Mutating a minibinder against a Photobacterium YaeQ family protein

The starting design is a 67-residue minibinder that lays two helices across the strands and adjoining loops of its target, a YaeQ family protein from Photobacterium.

Starting design: MSREQLRVLRRLIELLREFRESKDFRRFRIVLEELQSMMKNSDLTSDEERRLYEEAMRLAREVEAQQ

Target: MQQHNNKVYHMATNATIYKVQMNVADMDRHVYLDQQHTIACHPSETLQRFMLRVVAWGLNADPNLQFTKGVSSTEEPDLWTKSLIDDIELWVELGLPDEKRIRKASHKSEKVIIFAYGDNAASIWWQANKSKINALDNVSVIYICDEELKQLESVVERTMQLQLTIEGEQAWLSAANANVTIIPEWWKR

The predicted pose of the binder on its target:
């Protein structure tokens, strides 16, 4: 049975599955909804990044906003909304994408939001890319600080009930074992 | 409870009133759950915290009676 490759089967079964009930009251956008998600966290994804995906969903809450394959896909964003004819309305990117990926997202989508994180790396990335990003009308950048990501990591459980209240560009996340205040920092609107 | 949190609670109460008036009971429940979550560890030591809590519960009882 030399035609079987253990790497292929091992990789396919390693994701950790989280169930998240998300209740959102966004008083800035006037969005009030709850929704349950089953989300795979791939072994290459840190719990900080995983929770940033969850929070990014809440900050952009919409019935049509979808979690994608995340870190396991080079072609997809971390979250997106699509129109009925499969056009990308919102592309949500986590991390520090290079210029080529930023331009691709901008050209493919009506709107792009980048959630930058990683303290000094994010600052260096911003200085290197801000002129190009500022030239793109449909690309926004939000920075989330490392202290908030550490607090988000501490609330992770396999089954979570989360309440997110958003008002005045501040967010309060309540979980069973902690409350986290998130203050998104807009580097570009 | 911080000044910012009290401002948020006042806005949540306004939303409860609006959704009750419009009979949007799905959004009413969502907003009520957020308010309750923000207040779950409150000592209700200030008069304003107590009044906000009592108003939320009054609105919830009124909505329950309509269903």
């Amino acid at each position: 049975m030399q035609q079987h490759n253990n790497k292929v089967y091992h990789m396919a079964t390693n994701a950790t599955i989280y169930k998240v009930q998300m209740n959102v009251a966004d008083m800035d956008r006037h969005v009030y909804l709850d929704q349950q998600h089953t989300i795979a966290c791939h072994p290459s994804e840190t719990l900080q990044r995983f929770m940033l995906r969850v929070v990014a969903w809440g900050l952009n809450a919409d019935p049509n906003l979808q979690f994608t394959k995340g870190v396991s896909s080079t072609e997809e964003p971390d979250l997106w909304t699509k129109s009925l004819i499969d056009d990308i309305e919102l592309w949500v990117e986590l991390g520090l994408p290079d210029e080529k990926r930023i331009r691709k997202a901008s050209h493919k989508s009506e709107k792009v939001i980048i959630f930058a994180y990683g303290d000094n790396a994010a600052s260096i990335w911003w200085q290197a890319n801000k002129s190009k990003i500022n030239a793109l009308d449909n690309v926004s950048v939000i920075y989330i600080c490392d202290e908030e990501l550490k607090q988000l990591e501490s609330v992770v459980e396999r089954t979570m009930q989360l309440q997110l209240t958003i008002e005045g560009e501040q967010a309060w996340l309540s979980a069973a074992n902690a409350n986290v205040t998130i203050i998104p920092e807009w580097w570009k609107r | 409870m911080s000044r910012e949190q009290l401002r948020v609670l006042r806005r949540l109460i306004e939303l409860l009133r609006e959704f009750r008036e419009s009979k949007d009971f799905r959004r009413f429940r969502i907003v009520l759950e957020e308010l309750q979550s923000m207040m779950k560890n409150s000592d209700l030591t200030s008069d304003e915290e107590r009044r906000l809590y009592e108003e939320a519960m009054r609105l919830a009882r009124e909505v329950e009676a309509q269903q």

From binder helix 1, Arg7 and Arg11 form salt bridges with target Glu167, while Val8, Leu12, Leu15 and Phe19 cover target Trp172, Met27 and Tyr32. Helix 2 also leans on target Tyr32, then runs past target Asn23, Thr165 and Ser174. All structures and outcomes here reflect a computer model's reading of the interface, not an experiment. Each mutant is made from the best binder so far, called the template, and compared with it.

Lys40Arg is a probable wash for binding to the target. Binder Lys40, in helix 2, hydrogen bonds to the backbone of target Ala175, whereas arginine only grazes that residue and target Gln163. The lost bond seems to matter little. The starting design remains the template.

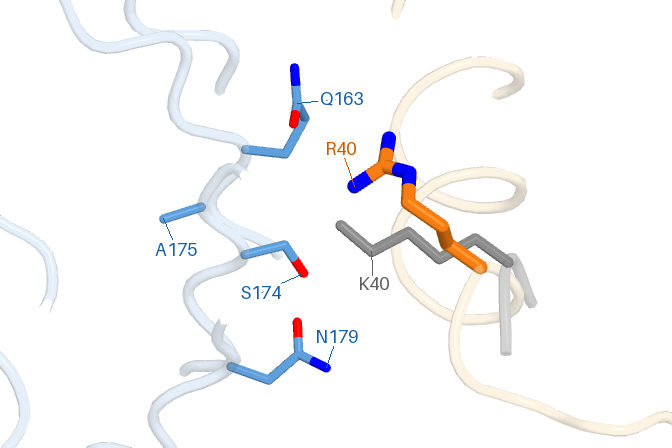
Lys40Arg, with the old side chain in gray, the new one in orange, and target Gln163, Ser174, Ala175 and Asn179 in blue. Throughout, dashed lines are the polar contacts of just the one model drawn; only those that persist from model to model count as bonds in the text.

The mutant with Gln5Ala and Arg7Glu is predicted to bind more weakly than the template. Both positions lie in helix 1. Ala5 gives up a faint contact with target Trp172, and Glu7 loses the salt bridge to target Glu167. Placing an acid near another acid is the likelier cause, though the pair does not isolate it. Neither mutation is kept.

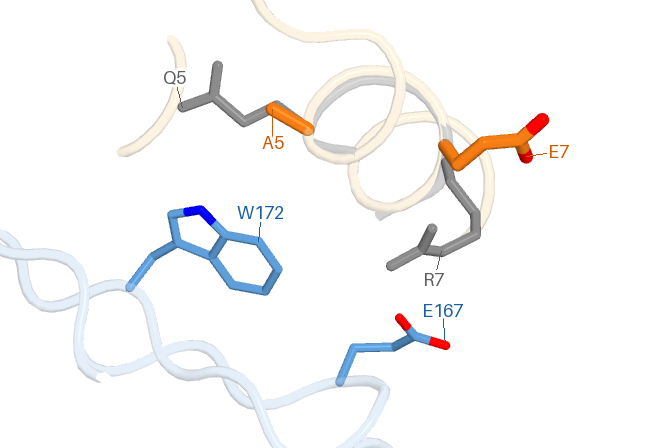
Gln5Ala and Arg7Glu beside target Glu167 and Trp172.

As far as predicted binding goes, Glu33Tyr is detrimental. The helix 2 glutamate hydrogen bonds to target Asn23, which tyrosine hardly reaches. New hydrogen bonds appear from binder Glu34 and the Ile30 backbone to target Asn23, and from binder Ser37 to target Gln163, but they do not compensate. The bulky ring may suit this polar spot poorly, and Glu33 stays.

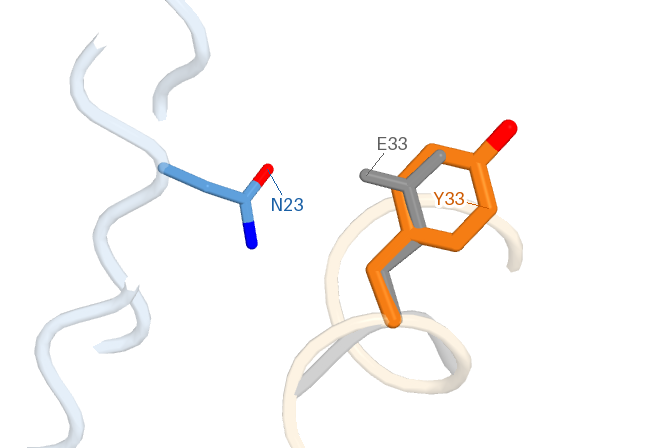
Glu33Tyr next to target Asn23.

The computed binding call for Arg7Tyr with Glu34Arg is a large loss. In the template, Arg7 pairs with target Glu167, and Glu34 rests against target Asn23, Ala25 and Gln163 while hydrogen bonding to Thr165. The mutant cannot be placed reliably on the target, so its contacts are unknown. Removing a salt bridge and crowding the strands with arginine could each contribute. Both mutations are dropped.

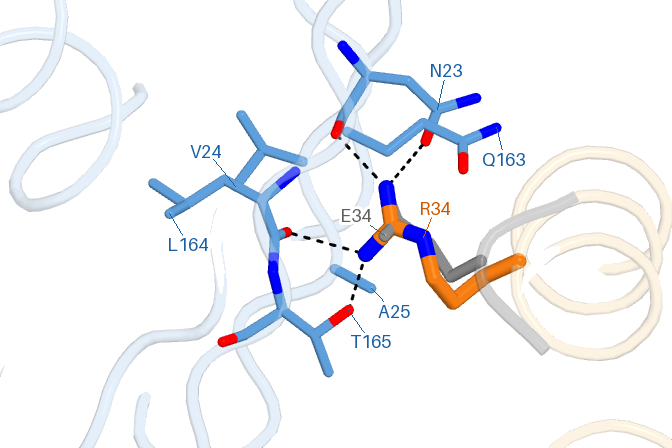
Glu34Arg with target Asn23, Ala25, Gln163 and Thr165.

Next to the template, the mutant with Arg11Lys and Glu34Thr is expected to bind better. Lys11 keeps the salt bridge to target Glu167 but loses arginine's packing and backbone hydrogen bond with target Met27. Thr34 sits against target Ala25 and Thr165, without glutamate's hydrogen bond. A short, uncharged side chain may be easier to bury here, although the credit cannot be divided between the mutations. This mutant becomes the template.

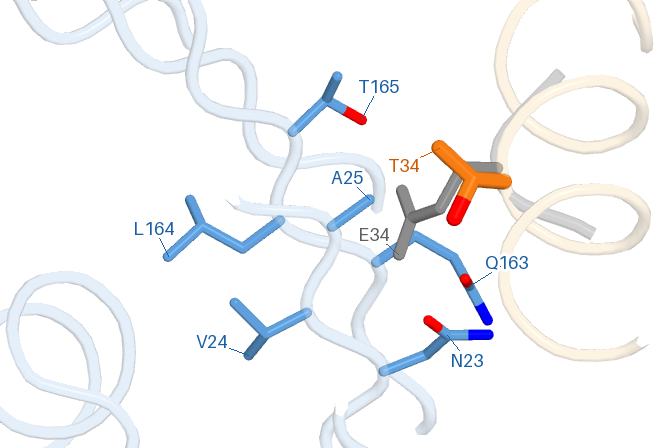
Glu34Thr among target Asn23, Ala25, Gln163 and Thr165.

Phe19Tyr is a probable impairment, and a large one. Both rings lie against target Tyr32 from helix 1, so the contacts do not explain the drop. One possibility is that the added hydroxyl enters a snug, nonpolar space where it sheds water without finding a partner. The template keeps Phe19.

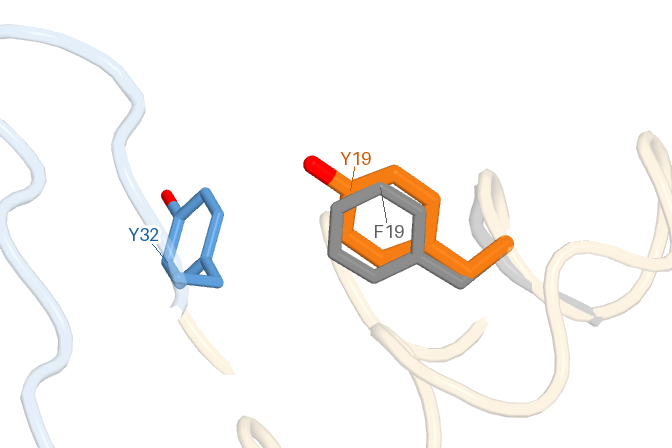
Phe19Tyr beside target Tyr32.

With Ile30Glu, the binder is predicted to bind far more weakly than the template. Ile30, in helix 2, covers the target strand at Tyr32, Leu33 and Asp34, and the mutant has no dependable binding geometry. Glutamate probably removes important hydrophobic packing while bringing a negative charge close to target Asp34. Ile30 is retained.

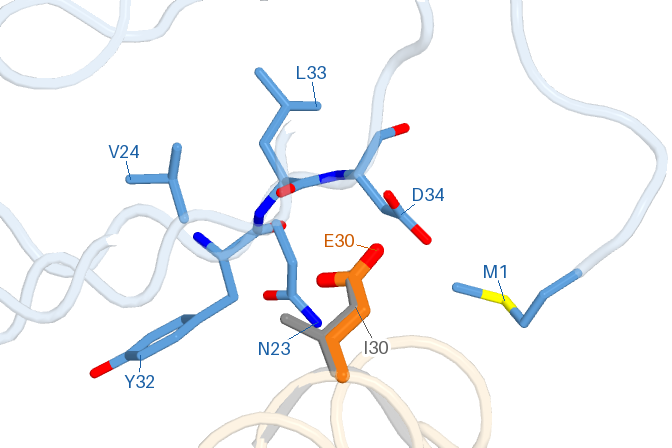
Ile30Glu laid onto the template's pose, near target Tyr32, Leu33 and Asp34.

For modelled binding, Leu12Glu with Arg26Trp is strongly detrimental. Glu12 still meets target Met27, but puts a charge where leucine offers a nonpolar surface. Trp26, in helix 2, loses arginine's hydrogen bond to the target Tyr32 backbone and only brushes target Tyr32 and Asp34. Binder Gln5 and Met38 gain contact with target Trp172, while binder Thr34 leaves target Thr165. Either mutation could be responsible, and neither is kept.

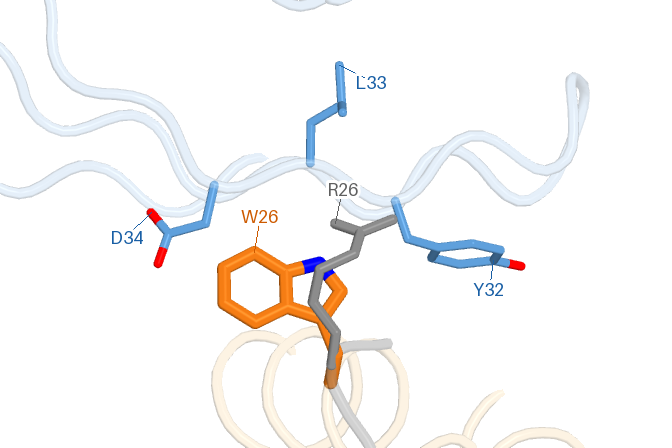
Arg26Trp alongside target Tyr32, Leu33 and Asp34.

The prediction for Arg27Met with Met38Phe is a large loss of binding. Within helix 2, Met27 touches target Tyr32 as arginine does, and Phe38 keeps the contact with target Thr165 while adding Trp172. However, binder Arg26 loses its bond to the target Tyr32 backbone. The rigid phenyl ring or the missing charge may shift how the helix sits. The template is unchanged.

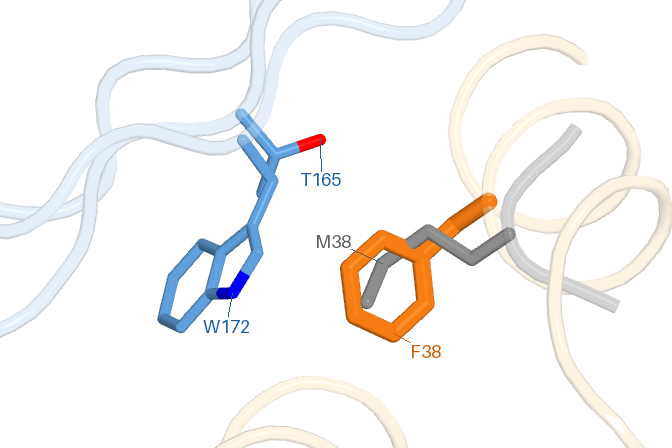
Met38Phe with target Thr165 and Trp172.

Compared with the template, the Thr34Gln mutant is expected to bind worse. Threonine simply rests on target Ala25 and Thr165. Glutamine contacts target Ala25 and Gln163 and hydrogen bonds to target Asn23, Thr165 and the backbone at Asn23 and Leu164. Those bonds apparently do not repay the cost of burying and ordering a longer polar side chain. This single mutation supports a preference for compact Thr34, which stays.

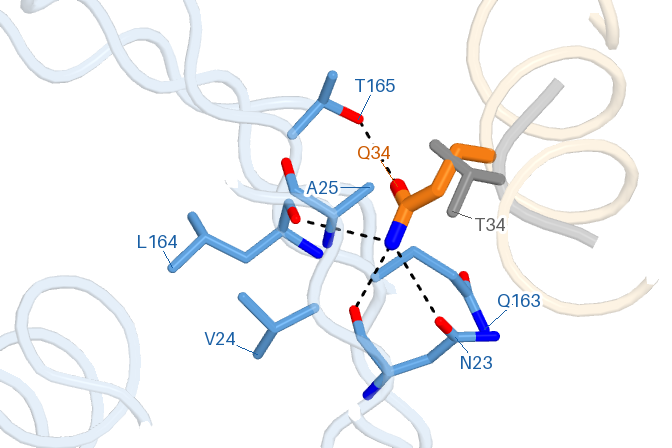
Thr34Gln among target Asn23, Ala25, Gln163, Leu164 and Thr165.

Leu12Ile is a probable wash at this interface. Either isomer presses against target Met27 from helix 1, which suggests that the exact branching is unimportant. Elsewhere, binder Lys40 gains a hydrogen bond to target Ser174, and binder Met38 loses contact with target Thr165. Leu12 remains in the template.

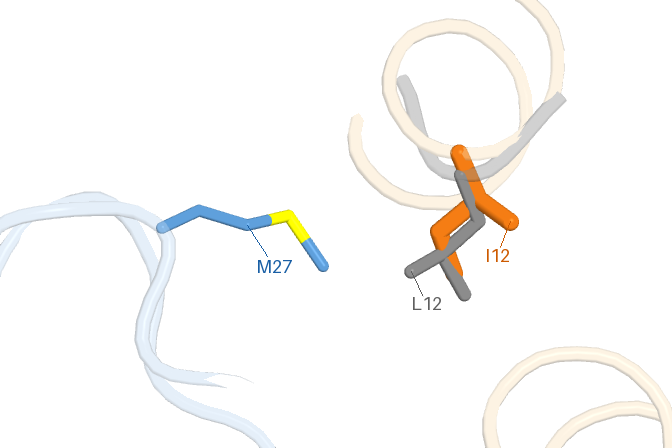
Leu12Ile next to target Met27.

The Ser37Gly mutant is predicted to bind more strongly than the template. Serine lies against target Gln163, whereas glycine hydrogen bonds through its backbone to target Ser174. Binder Gln5 now meets target Trp172, binder Leu12 reaches target Thr165, and binder Thr34 trades target Thr165 for Asn23. Glycine usually destabilizes a helix, but here the missing side chain may let helix 2 settle closer to the strands. Gly37 joins the template.

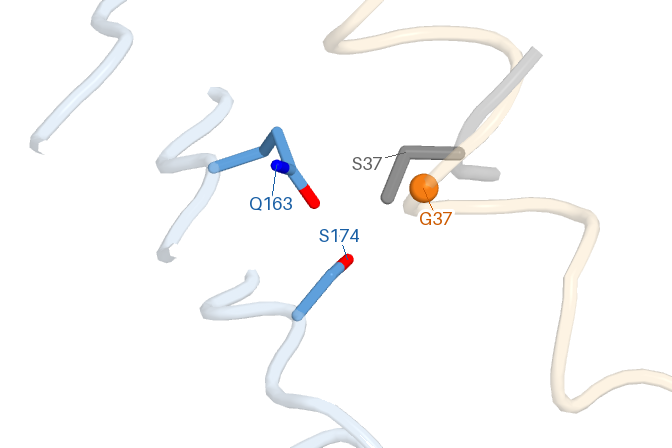
Ser37Gly near target Gln163 and Ser174.

In terms of computed binding, Glu33Asn is neutral. Asparagine loses the hydrogen bond to target Asn23 and only skims it and target Gln163. The backbone of binder Ile30 bonds to Asn23 instead, while binder Thr34 loses contact with both target residues. Glutamate's bond thus looks dispensable, hinting that tyrosine's earlier penalty comes from its bulk. Glu33 is retained.

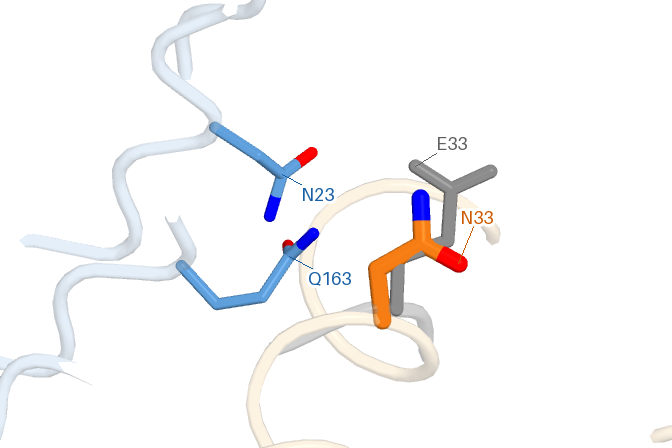
Glu33Asn with target Asn23 and Gln163.

The binding prediction for Lys40Arg, now made on the Gly37 template, is no change. This time arginine preserves lysine's hydrogen bond to the target Ala175 backbone and adds one to target Gln163. Competition from water may leave such a bond with little net value. Lys40 stays.

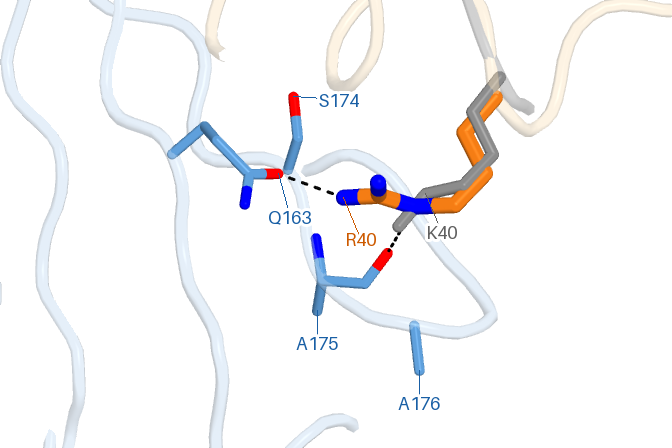
Lys40Arg beside target Gln163, Ser174, Ala175 and Ala176.

Set against the template, the Gln5Glu mutant is expected to bind about equally well. Glutamate has nearly the shape of glutamine and lies on target Trp172 in its place. The added charge appears to be tolerated near the start of helix 1, but the mutation is not carried forward.

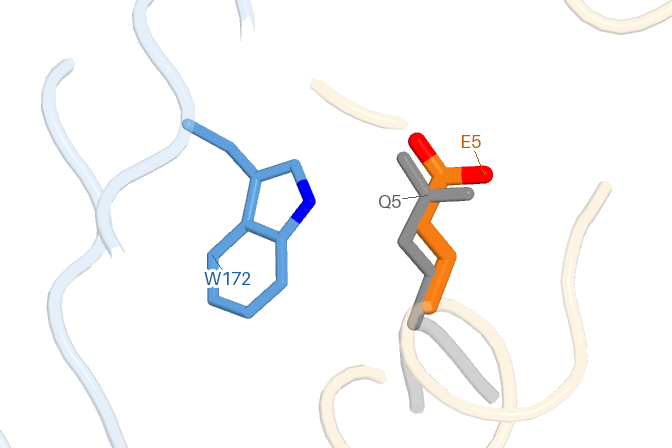
Gln5Glu next to target Trp172.

Val8His with Asn41Leu is a probable wash. His8 keeps valine's contacts with target Glu167 and Trp172, adds Met27 and Thr165, and hydrogen bonds to Thr165 and Glu167. Binder Leu12 loses target Met27 and Thr165, while binder Lys11 picks up Met27. In the loop after helix 2, Leu41 gives up asparagine's packing and hydrogen bond with target Asn179, keeps Ala178 and adds Asn177. Gains and losses may cancel, and neither mutation is adopted.

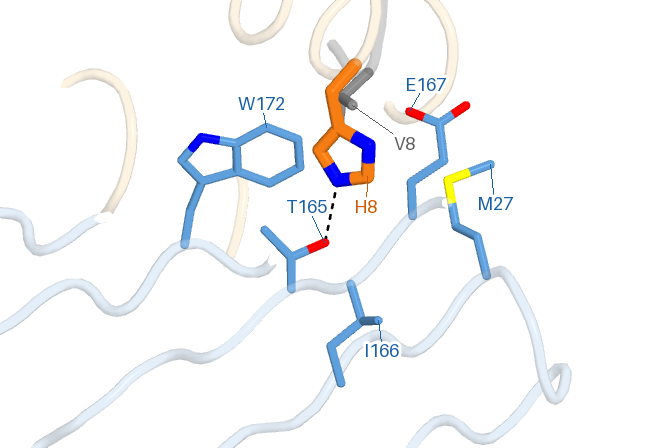
Val8His among target Met27, Thr165, Glu167 and Trp172.

With Gln5Val, the binder is modelled as binding about as strongly as the template. Valine maintains the contact with target Trp172. Since an amide, an acid and a small hydrophobic group all fare alike, this contact seems undemanding in its chemistry. The template keeps Gln5.

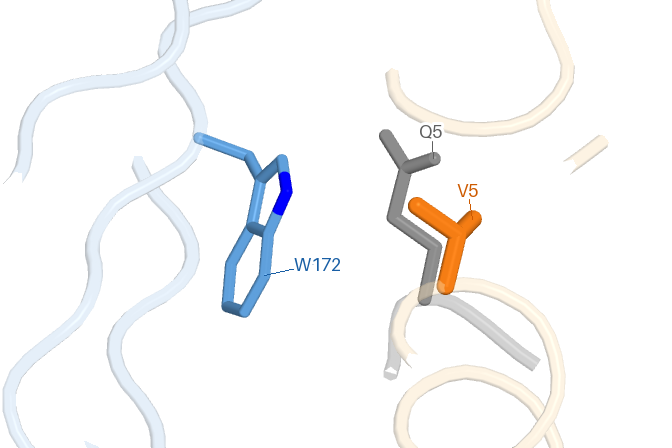
Gln5Val beside target Trp172.

As far as predicted binding goes, Lys40Arg with Leu44Pro is neutral. Arg40 again keeps the bond to the target Ala175 backbone and adds one to target Gln163, and binder Asn41 gains contact with target Asn177. Binder position 44 lies in a loop and makes no lasting contact as leucine or proline, which may be why proline is tolerated. Neither mutation is kept.

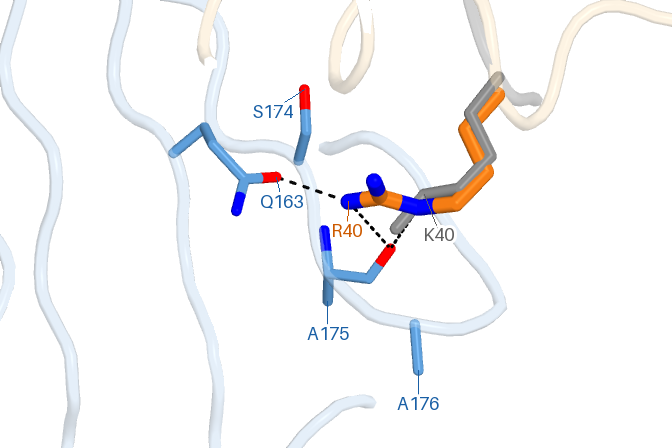
Lys40Arg near target Gln163, Ser174, Ala175 and Ala176.

The best design overall carries Arg11Lys, Glu34Thr and Ser37Gly. It is predicted to bind far better than the starting design, and its interface is modelled with confidence.

Final design: MSREQLRVLRKLIELLREFRESKDFRRFRIVLETLQGMMKNSDLTSDEERRLYEEAMRLAREVEAQQ

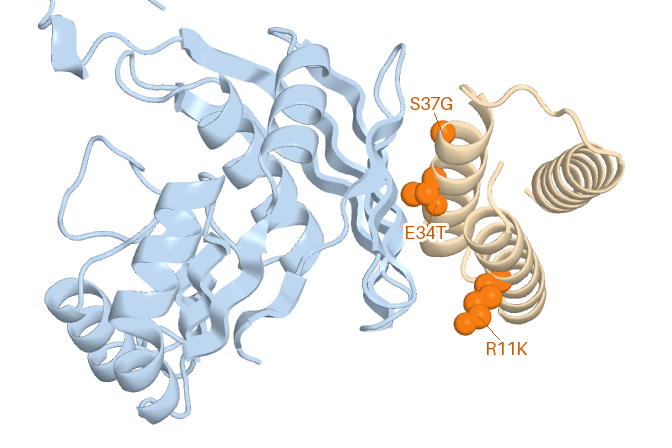
The final complex, with the target in pale blue, the binder in pale orange and the side chains that differ from the start as orange spheres.

For this target, the predictions favor a nonpolar surface over target Met27 and Tyr32, supplied by binder Leu12, Leu15, Phe19, Ile30 and Val31. Isoleucine also serves at position 12, but a hydroxyl on the ring at 19 or an acid at 30 is very costly. Basic residues flank this surface: binder Arg7 and Lys11 pair with target Glu167, binder Arg29 pairs with target Asp34, and binder Arg26 and Arg27 engage target Tyr32. Binder Met38 covers target Thr165 and Trp172. Replacing Arg7, Arg26, Arg27 or Met38, or putting an acid at 12, looks risky, though that evidence comes only from double mutants.

Where helix 2 crosses the strands, the predictions favor small residues, with threonine at 34 over target Ala25 and glycine at 37 against target Ser174. They disfavor long polar side chains at 34 and tyrosine at 33. Binder positions 5, 40 and 44 accept the substitutions tried without benefit. Overall, a close fit appears to count for more in predicted binding than extra side-chain hydrogen bonds do.